Interviewer: What surface does this antibody Fv cover on its target, a GntR family regulatory protein from Streptosporangiales?

The target sequence is: MAVTDAIDHDAPTPVYKQLAAILRRRIEAGDLVGRLPAEADLMEIYGLGRDSVRKGLTLLKEAGLIESVQGRGTFVVPPDQRPKGEPESSE

The starting Fv is: VH: QVQLVQSGAEVKKPGASVKVSCKASGYTFTSDEINWMRQAPGQGLEWMGWIQLSDGRTTYADKFQGRVTFTLDTSISTAYMELSRLRSDDTAVYYCARLTIGPGMTDDDQAIWGQGTLVTVSS VL: DVVMTQSPLSLPVTLGQPASISCRSSQSLVNFVGRNWLHWYLQKPGQSPQLLIYLASNRLSGVPDRFSGSGSGTDFTLKISRVEAEDVGVYYCMQGFFAYITFGQGTKLEIK

Modelled complex:
Amino acid sequence: MAVTDAIDHDAPTPVYKQLAAILRRRIEAGDLVGRLPAEADLMEIYGLGRDSVRKGLTLLKEAGLIESVQGRGTFVVPPDQRPKGEPESSE
Amino acid sequence: QVQLVQSGAEVKKPGASVKVSCKASGYTFTSDEINWMRQAPGQGLEWMGWIQLSDGRTTYADKFQGRVTFTLDTSISTAYMELSRLRSDDTAVYYCARLTIGPGMTDDDQAIWGQGTLVTVSS
Amino acid sequence: DVVMTQSPLSLPVTLGQPASISCRSSQSLVNFVGRNWLHWYLQKPGQSPQLLIYLASNRLSGVPDRFSGSGSGTDFTLKISRVEAEDVGVYYCMQGFFAYITFGQGTKLEIK
Repeated sequence: MAVTDAIDHDAPTPVYKQLAAILRRRIEAGDLVGRLPAEADLMEIYGLGRDSVRKGLTLLKEAGLIESVQGRGTFVVPPDQRPKGEPESSE
Repeated sequence: QVQLVQSGAEVKKPGASVKVSCKASGYTFTSDEINWMRQAPGQGLEWMGWIQLSDGRTTYADKFQGRVTFTLDTSISTAYMELSRLRSDDTAVYYCARLTIGPGMTDDDQAIWGQGTLVTVSS
Repeated sequence: DVVMTQSPLSLPVTLGQPASISCRSSQSLVNFVGRNWLHWYLQKPGQSPQLLIYLASNRLSGVPDRFSGSGSGTDFTLKISRVEAEDVGVYYCMQGFFAYITFGQGTKLEIK
């Protein structure tokens, strides 16, 4: 089974948007649930700097797909608790 | 060193409310969450929800939604759990706890439970 | 919500003998990087629960090395290699993989 979601550093899309898109697809497909990896783990997995990882996660938080629980970590928001159809794609 | 000290045992009648306090000492009450659990006599542990200390945001377990309220008084480092419309099956020991568990966890102050508060709802 | 199922619920053990407790979850508790967000508590008689094992297999400092945890995904085991009198109490598994917390039903360990 291929398990590759990879950042393309040669693509015109900024890497933080690519990361957000990868994680969003997995969240929406139900393949990613519960606790997210720490920022350091995401940096290592995707070969990204901390700022890019944080920007990508911020997009997911703004979309209502993840939430941070201070002292515990960051978690995927269950489907029935997500905002309904209120996306804001900033360009 | 951190301790969570809870208020004393209470006896209530059905239909009443109870408010249990949980005071932190040796800890600045600013950056974690307080979880509330209960344990009926001879039964297992049941999670009721949590309150985030930094902003007072709450999550309640579905079973308790609408009957439980968590609040904070940060000036005295105290969290509160209020359970309303009590019934006899609410008789339990109620616990507050910090359940900060994860990689890089230090052993000394990460998973700290209060001593428990017995609430008896007399029939 | 995830359901946590322990077995056995009652575990009488002869002193010095091994003990094994199973915890099964209805959903996987392993995260994207392979960490299992399953923890084990012991509640001794008359006491608050105390953490023994975190992230499936890590012993908290001060927990004797006769305690070990294993498993991944949905199936987890706590083992005691040689039961001592101080091990009496109720053992709970707890998941921290979701924002909400779920406990198993508990396993009461008694010396027979």

Designer: It covers two neighbouring patches. One is the target loop from L32 to P37, with helical residues such as D41 and I45 beside it. The other runs from E67 to F75, where strands flank a turn at Q70 and G71. Numbering is sequential along each chain, with no antibody scheme applied. All structures and outcomes here come from computation, not measurement.

Interviewer: What does light-chain G96A, in CDR-L3, do?

Designer: Predicted binding is essentially unchanged. Glycine hydrogen-bonds to target R35 through its backbone, and alanine does the same. The added methyl brings no apparent benefit, so glycine stays.

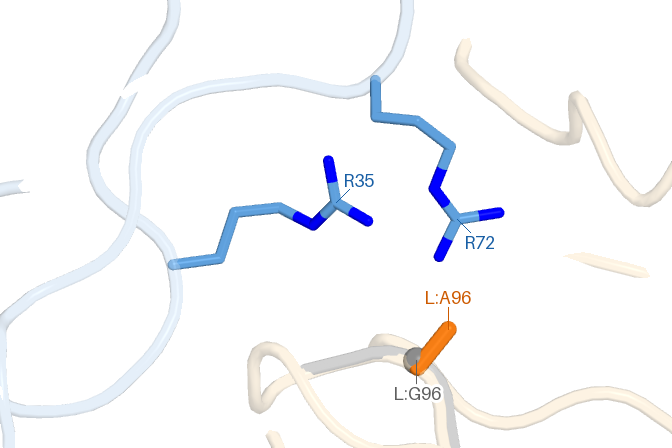
Light-chain G96A is shown with target R35 and R72, with the old side chain gray, the new one orange and target residues blue. These views use one predicted model apiece and draw its polar contacts as dashes; the text goes by what most predictions agree on, which may be fewer bonds.

Interviewer: And light-chain F98H, in the same loop?

Designer: This variant is expected to be a much weaker binder. Phenylalanine rests against target V33 and G34, while its backbone hydrogen-bonds to target R72. The smaller, more polar histidine may suit that spot poorly, but the variant has no reliably modelled complex to confirm it.

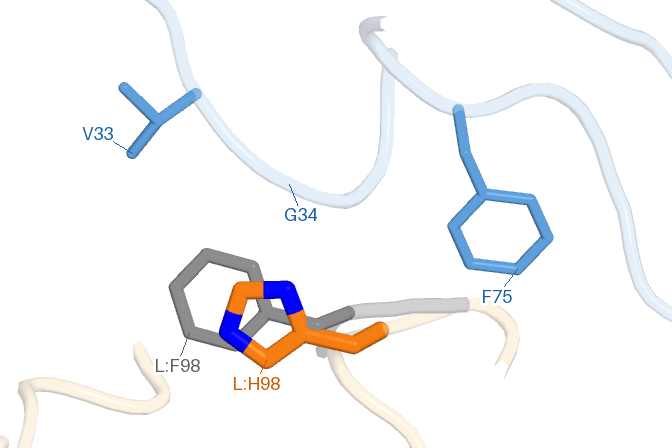
Light-chain F98H is shown with target V33, G34 and F75.

Interviewer: How does light-chain F32M, in CDR-L1, fare?

Designer: Predicted binding is improved, and this becomes the working design. Phenylalanine touches target R26, L32, P37, I45 and Y46, whereas methionine keeps only L32 and P37. A flexible hydrophobic chain may settle against those residues more comfortably than a rigid ring, even though it covers less surface.

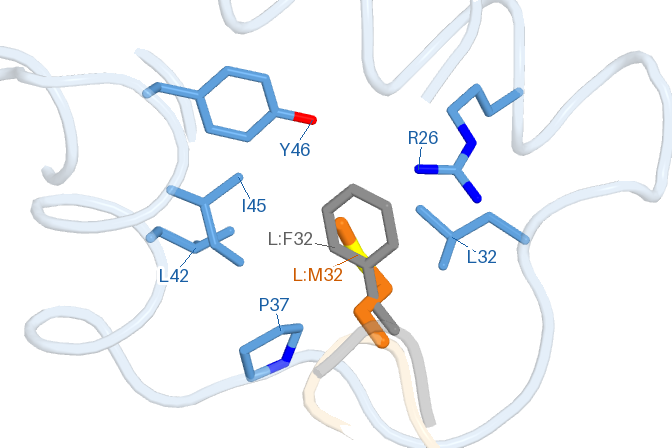
Light-chain F32M is shown with target R26, L32, P37, I45 and Y46.

Interviewer: What about light-chain M32W at that position?

Designer: It reduces predicted binding. Tryptophan retains target L32 and P37 and also reaches L23, R26 and Y46. Both aromatics touch more of the target than methionine yet fare worse, which suggests that fit matters more than reach here. Methionine stays.

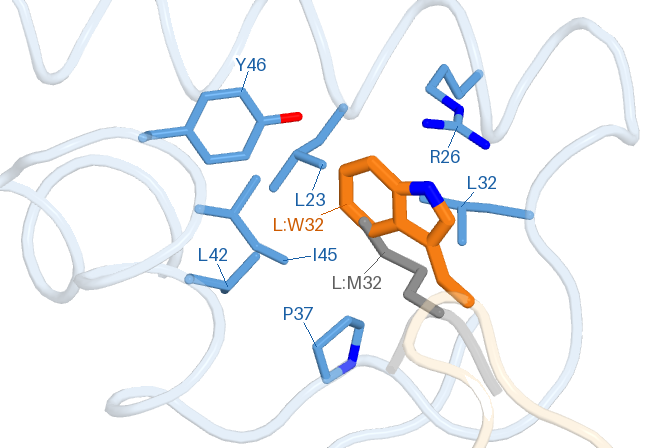
Light-chain M32W is shown with target L23, R26, L32, P37 and Y46.

Interviewer: Back in CDR-L3, what happens with light-chain Y100P?

Designer: Predicted binding is sharply reduced. Tyrosine only grazes target R72, so its contacts do not explain the loss, and the variant cannot be placed on the target with confidence. Proline may distort a loop whose neighbouring residues bind through their backbone.

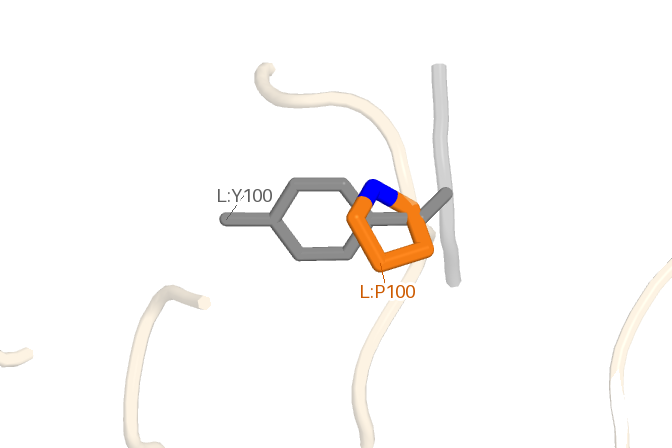
Light-chain Y100P is shown with no target residue near enough to draw.

Interviewer: And light-chain F97W?

Designer: A far weaker binder is expected. Phenylalanine lies along target V33, G34 and R35 and shares a main-chain hydrogen bond with that arginine. The bulkier indole may disrupt this close arrangement, though how the variant would sit is uncertain.

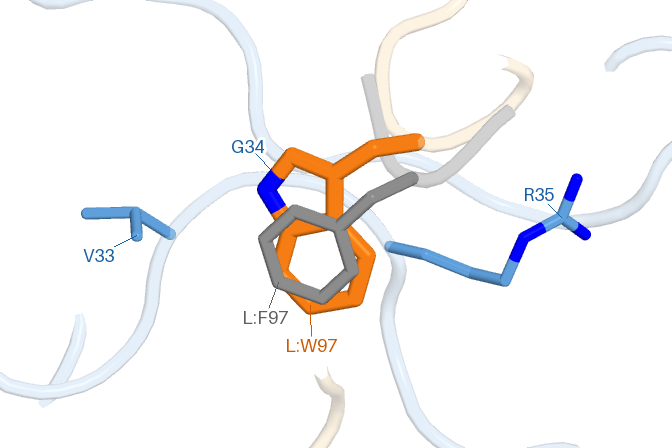
Light-chain F97W is shown with target V33, G34 and R35.

Interviewer: What comes of light-chain A99P?

Designer: Predicted binding is reduced. Both residues touch target F75, but alanine's backbone hydrogen bond to target R72 disappears with proline. The ring probably restricts the backbone to a shape less suited to that bond, and alanine is retained.

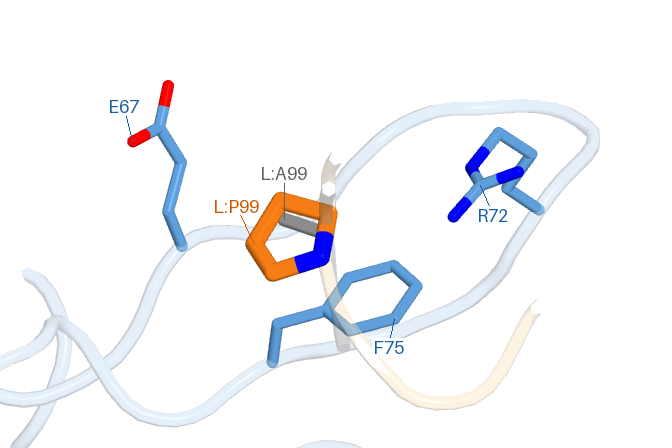
Light-chain A99P is shown with target E67, R72 and F75.

Interviewer: What about the framework mutation light-chain W37E?

Designer: It is expected to make a much weaker binder, with no dependable bound structure. Tryptophan offers target R35 a broad aromatic surface. Glutamate could in principle pair with arginine, but charge apparently cannot replace that surface, or whatever support the ring gives the nearby antibody loops.

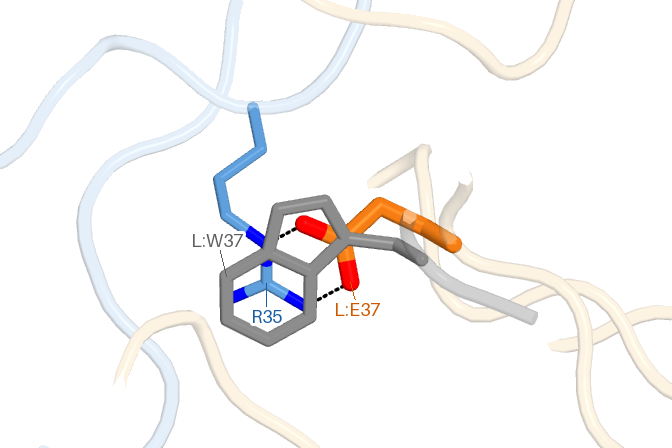
Light-chain W37E is shown with target R35.

Interviewer: In CDR-H1, how does heavy-chain S31N compare?

Designer: Predicted binding stays about the same. Serine brushes target Q70 and G71, and the longer asparagine forms a hydrogen bond to Q70. That bond may merely replace one with water. The mutation is not carried forward.

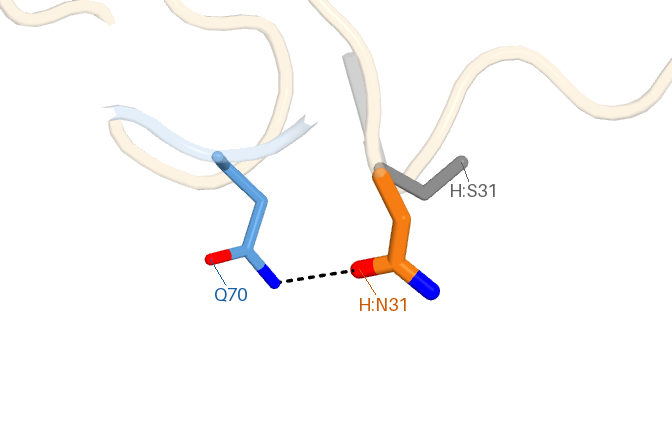
Heavy-chain S31N is shown with target Q70.

Interviewer: What does light-chain F97Y do?

Designer: The variant is expected to be a weaker binder. Tyrosine preserves the packing against target V33, G34 and R35 and the main-chain bond, and adds a hydrogen bond to the backbone of target V33. The contacts alone do not explain the decline. Perhaps stripping water from the hydroxyl, or making room for it, costs more than the bond returns.

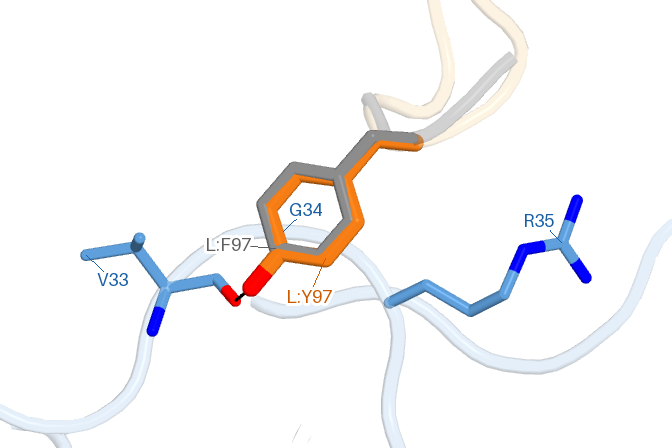
Light-chain F97Y is shown with target V33, G34 and R35.

Interviewer: And light-chain F98H, now that the working design carries light-chain F32M?

Designer: Predicted binding is again reduced, though less severely. In this background, both phenylalanine and histidine touch target G34 and make the backbone bond to target R72. No lost contact accounts for the result, but both comparisons suggest a preference for the nonpolar ring.

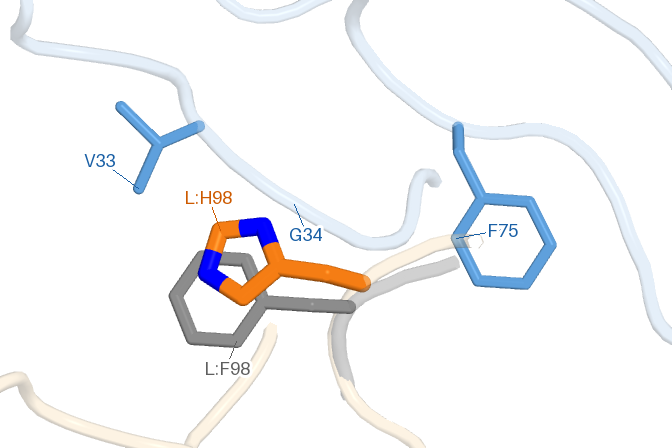
Light-chain F98H is shown with target V33, G34 and F75.

Interviewer: How does heavy-chain E33S, in CDR-H1, fare?

Designer: This variant is expected to be a stronger binder, and it becomes the working design. Glutamate lies against target R72 without forming a salt bridge. Serine instead hydrogen-bonds to the backbone of target Q70. The gain plausibly comes from exchanging a poorly satisfied charge for a short side chain that fits the turn.

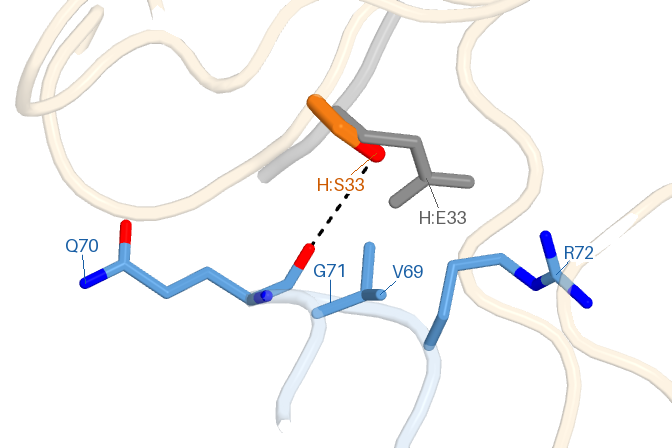
Heavy-chain E33S is shown with target V69, Q70, G71 and R72.

Interviewer: What about light-chain N31D, in CDR-L1?

Designer: Predicted binding is improved, so the mutation is kept. Asparagine skims target R35, L36 and P37, while aspartate has only a faint contact with R35. Elsewhere, light-chain F98 loses a contact with target V33 that comes and goes between designs. These changes offer no clear explanation. Longer-range attraction to the arginine is possible, but no salt bridge appears.

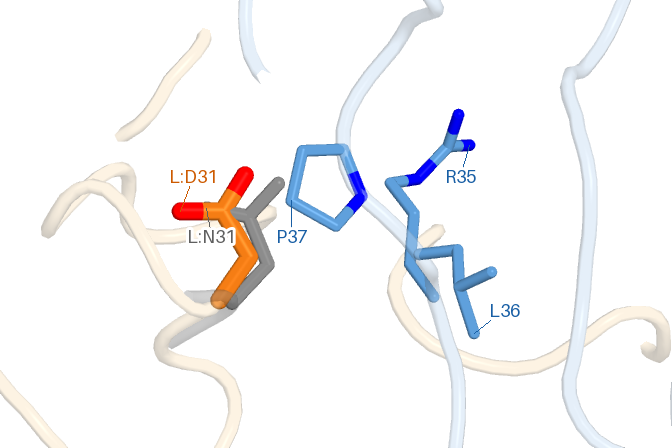
Light-chain N31D is shown with target R35, L36 and P37.

Interviewer: And light-chain V33Y, in that loop?

Designer: A weaker binder is predicted. Valine sits against target D41 and I45. Tyrosine keeps both and also touches and hydrogen-bonds to target E44. The added contacts leave the loss unexplained, although a large ring against this helix might strain the antibody loop. Valine remains.

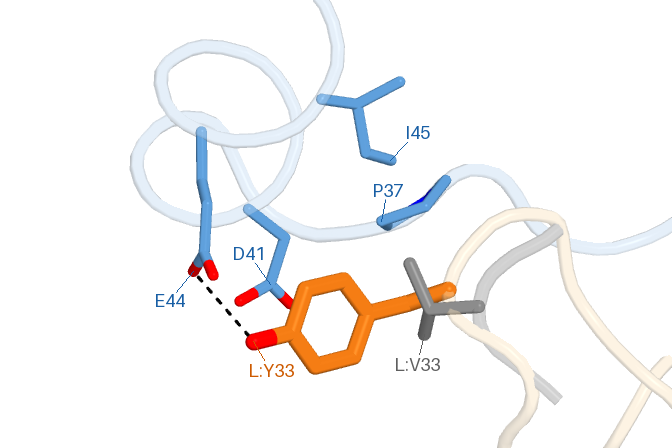
Light-chain V33Y is shown with target P37, D41, E44 and I45.

Interviewer: In CDR-H3, what happens with heavy-chain T100D?

Designer: It leaves predicted binding effectively unchanged. Threonine and aspartate both rest against target G71, and the new charge finds no evident partner. The working design keeps threonine.

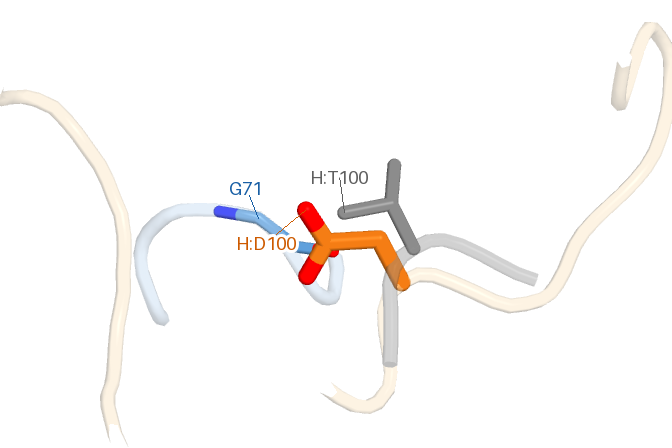
Heavy-chain T100D is shown with target G71.

Interviewer: Which design comes out best overall?

Designer: The one carrying light-chain F32M + heavy-chain E33S + light-chain N31D. It is expected to be a much stronger binder than the starting Fv, and its interface is modelled with confidence.

Its sequence is: VH: QVQLVQSGAEVKKPGASVKVSCKASGYTFTSDSINWMRQAPGQGLEWMGWIQLSDGRTTYADKFQGRVTFTLDTSISTAYMELSRLRSDDTAVYYCARLTIGPGMTDDDQAIWGQGTLVTVSS VL: DVVMTQSPLSLPVTLGQPASISCRSSQSLVDMVGRNWLHWYLQKPGQSPQLLIYLASNRLSGVPDRFSGSGSGTDFTLKISRVEAEDVGVYYCMQGFFAYITFGQGTKLEIK

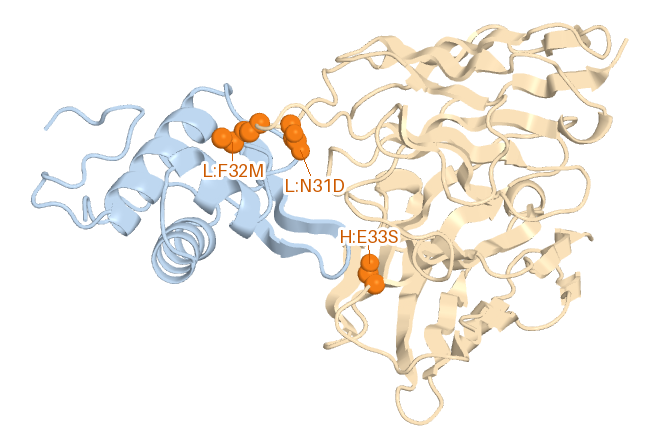
The whole final complex is shown with the target pale blue, the binder pale orange and side chains that differ from the start as orange spheres.

Interviewer: What does this target want from a binder?

Designer: The predictions favor a CDR-L3 that spans both patches, with backbone hydrogen bonds from light-chain G96 and F97 to target R35, and from light-chain F98 and A99 to target R72. They prefer phenylalanine at light-chain 97 and 98, and tryptophan at light-chain 37 against target R35.

In CDR-L1, they favor aspartate at 31, flexible methionine at 32 and compact valine at 33, while light-chain R35 forms a salt bridge with target D41. At heavy-chain 33, they favor a small, polar serine that bonds to the target backbone. Nearby in the final model, heavy-chain W50 covers target V69, heavy-chain Q52 and S54 hydrogen-bond to target Q70, and heavy-chain R57 pairs with target E67, though no variant tests those positions.

The predictions argue against proline at light-chain 99 or 100, larger or more polar rings at light-chain 97, histidine at light-chain 98, glutamate at light-chain 37 and bulky aromatics at light-chain 32 or 33. On this surface, an extra contact or hydrogen bond is not enough by itself to improve predicted binding.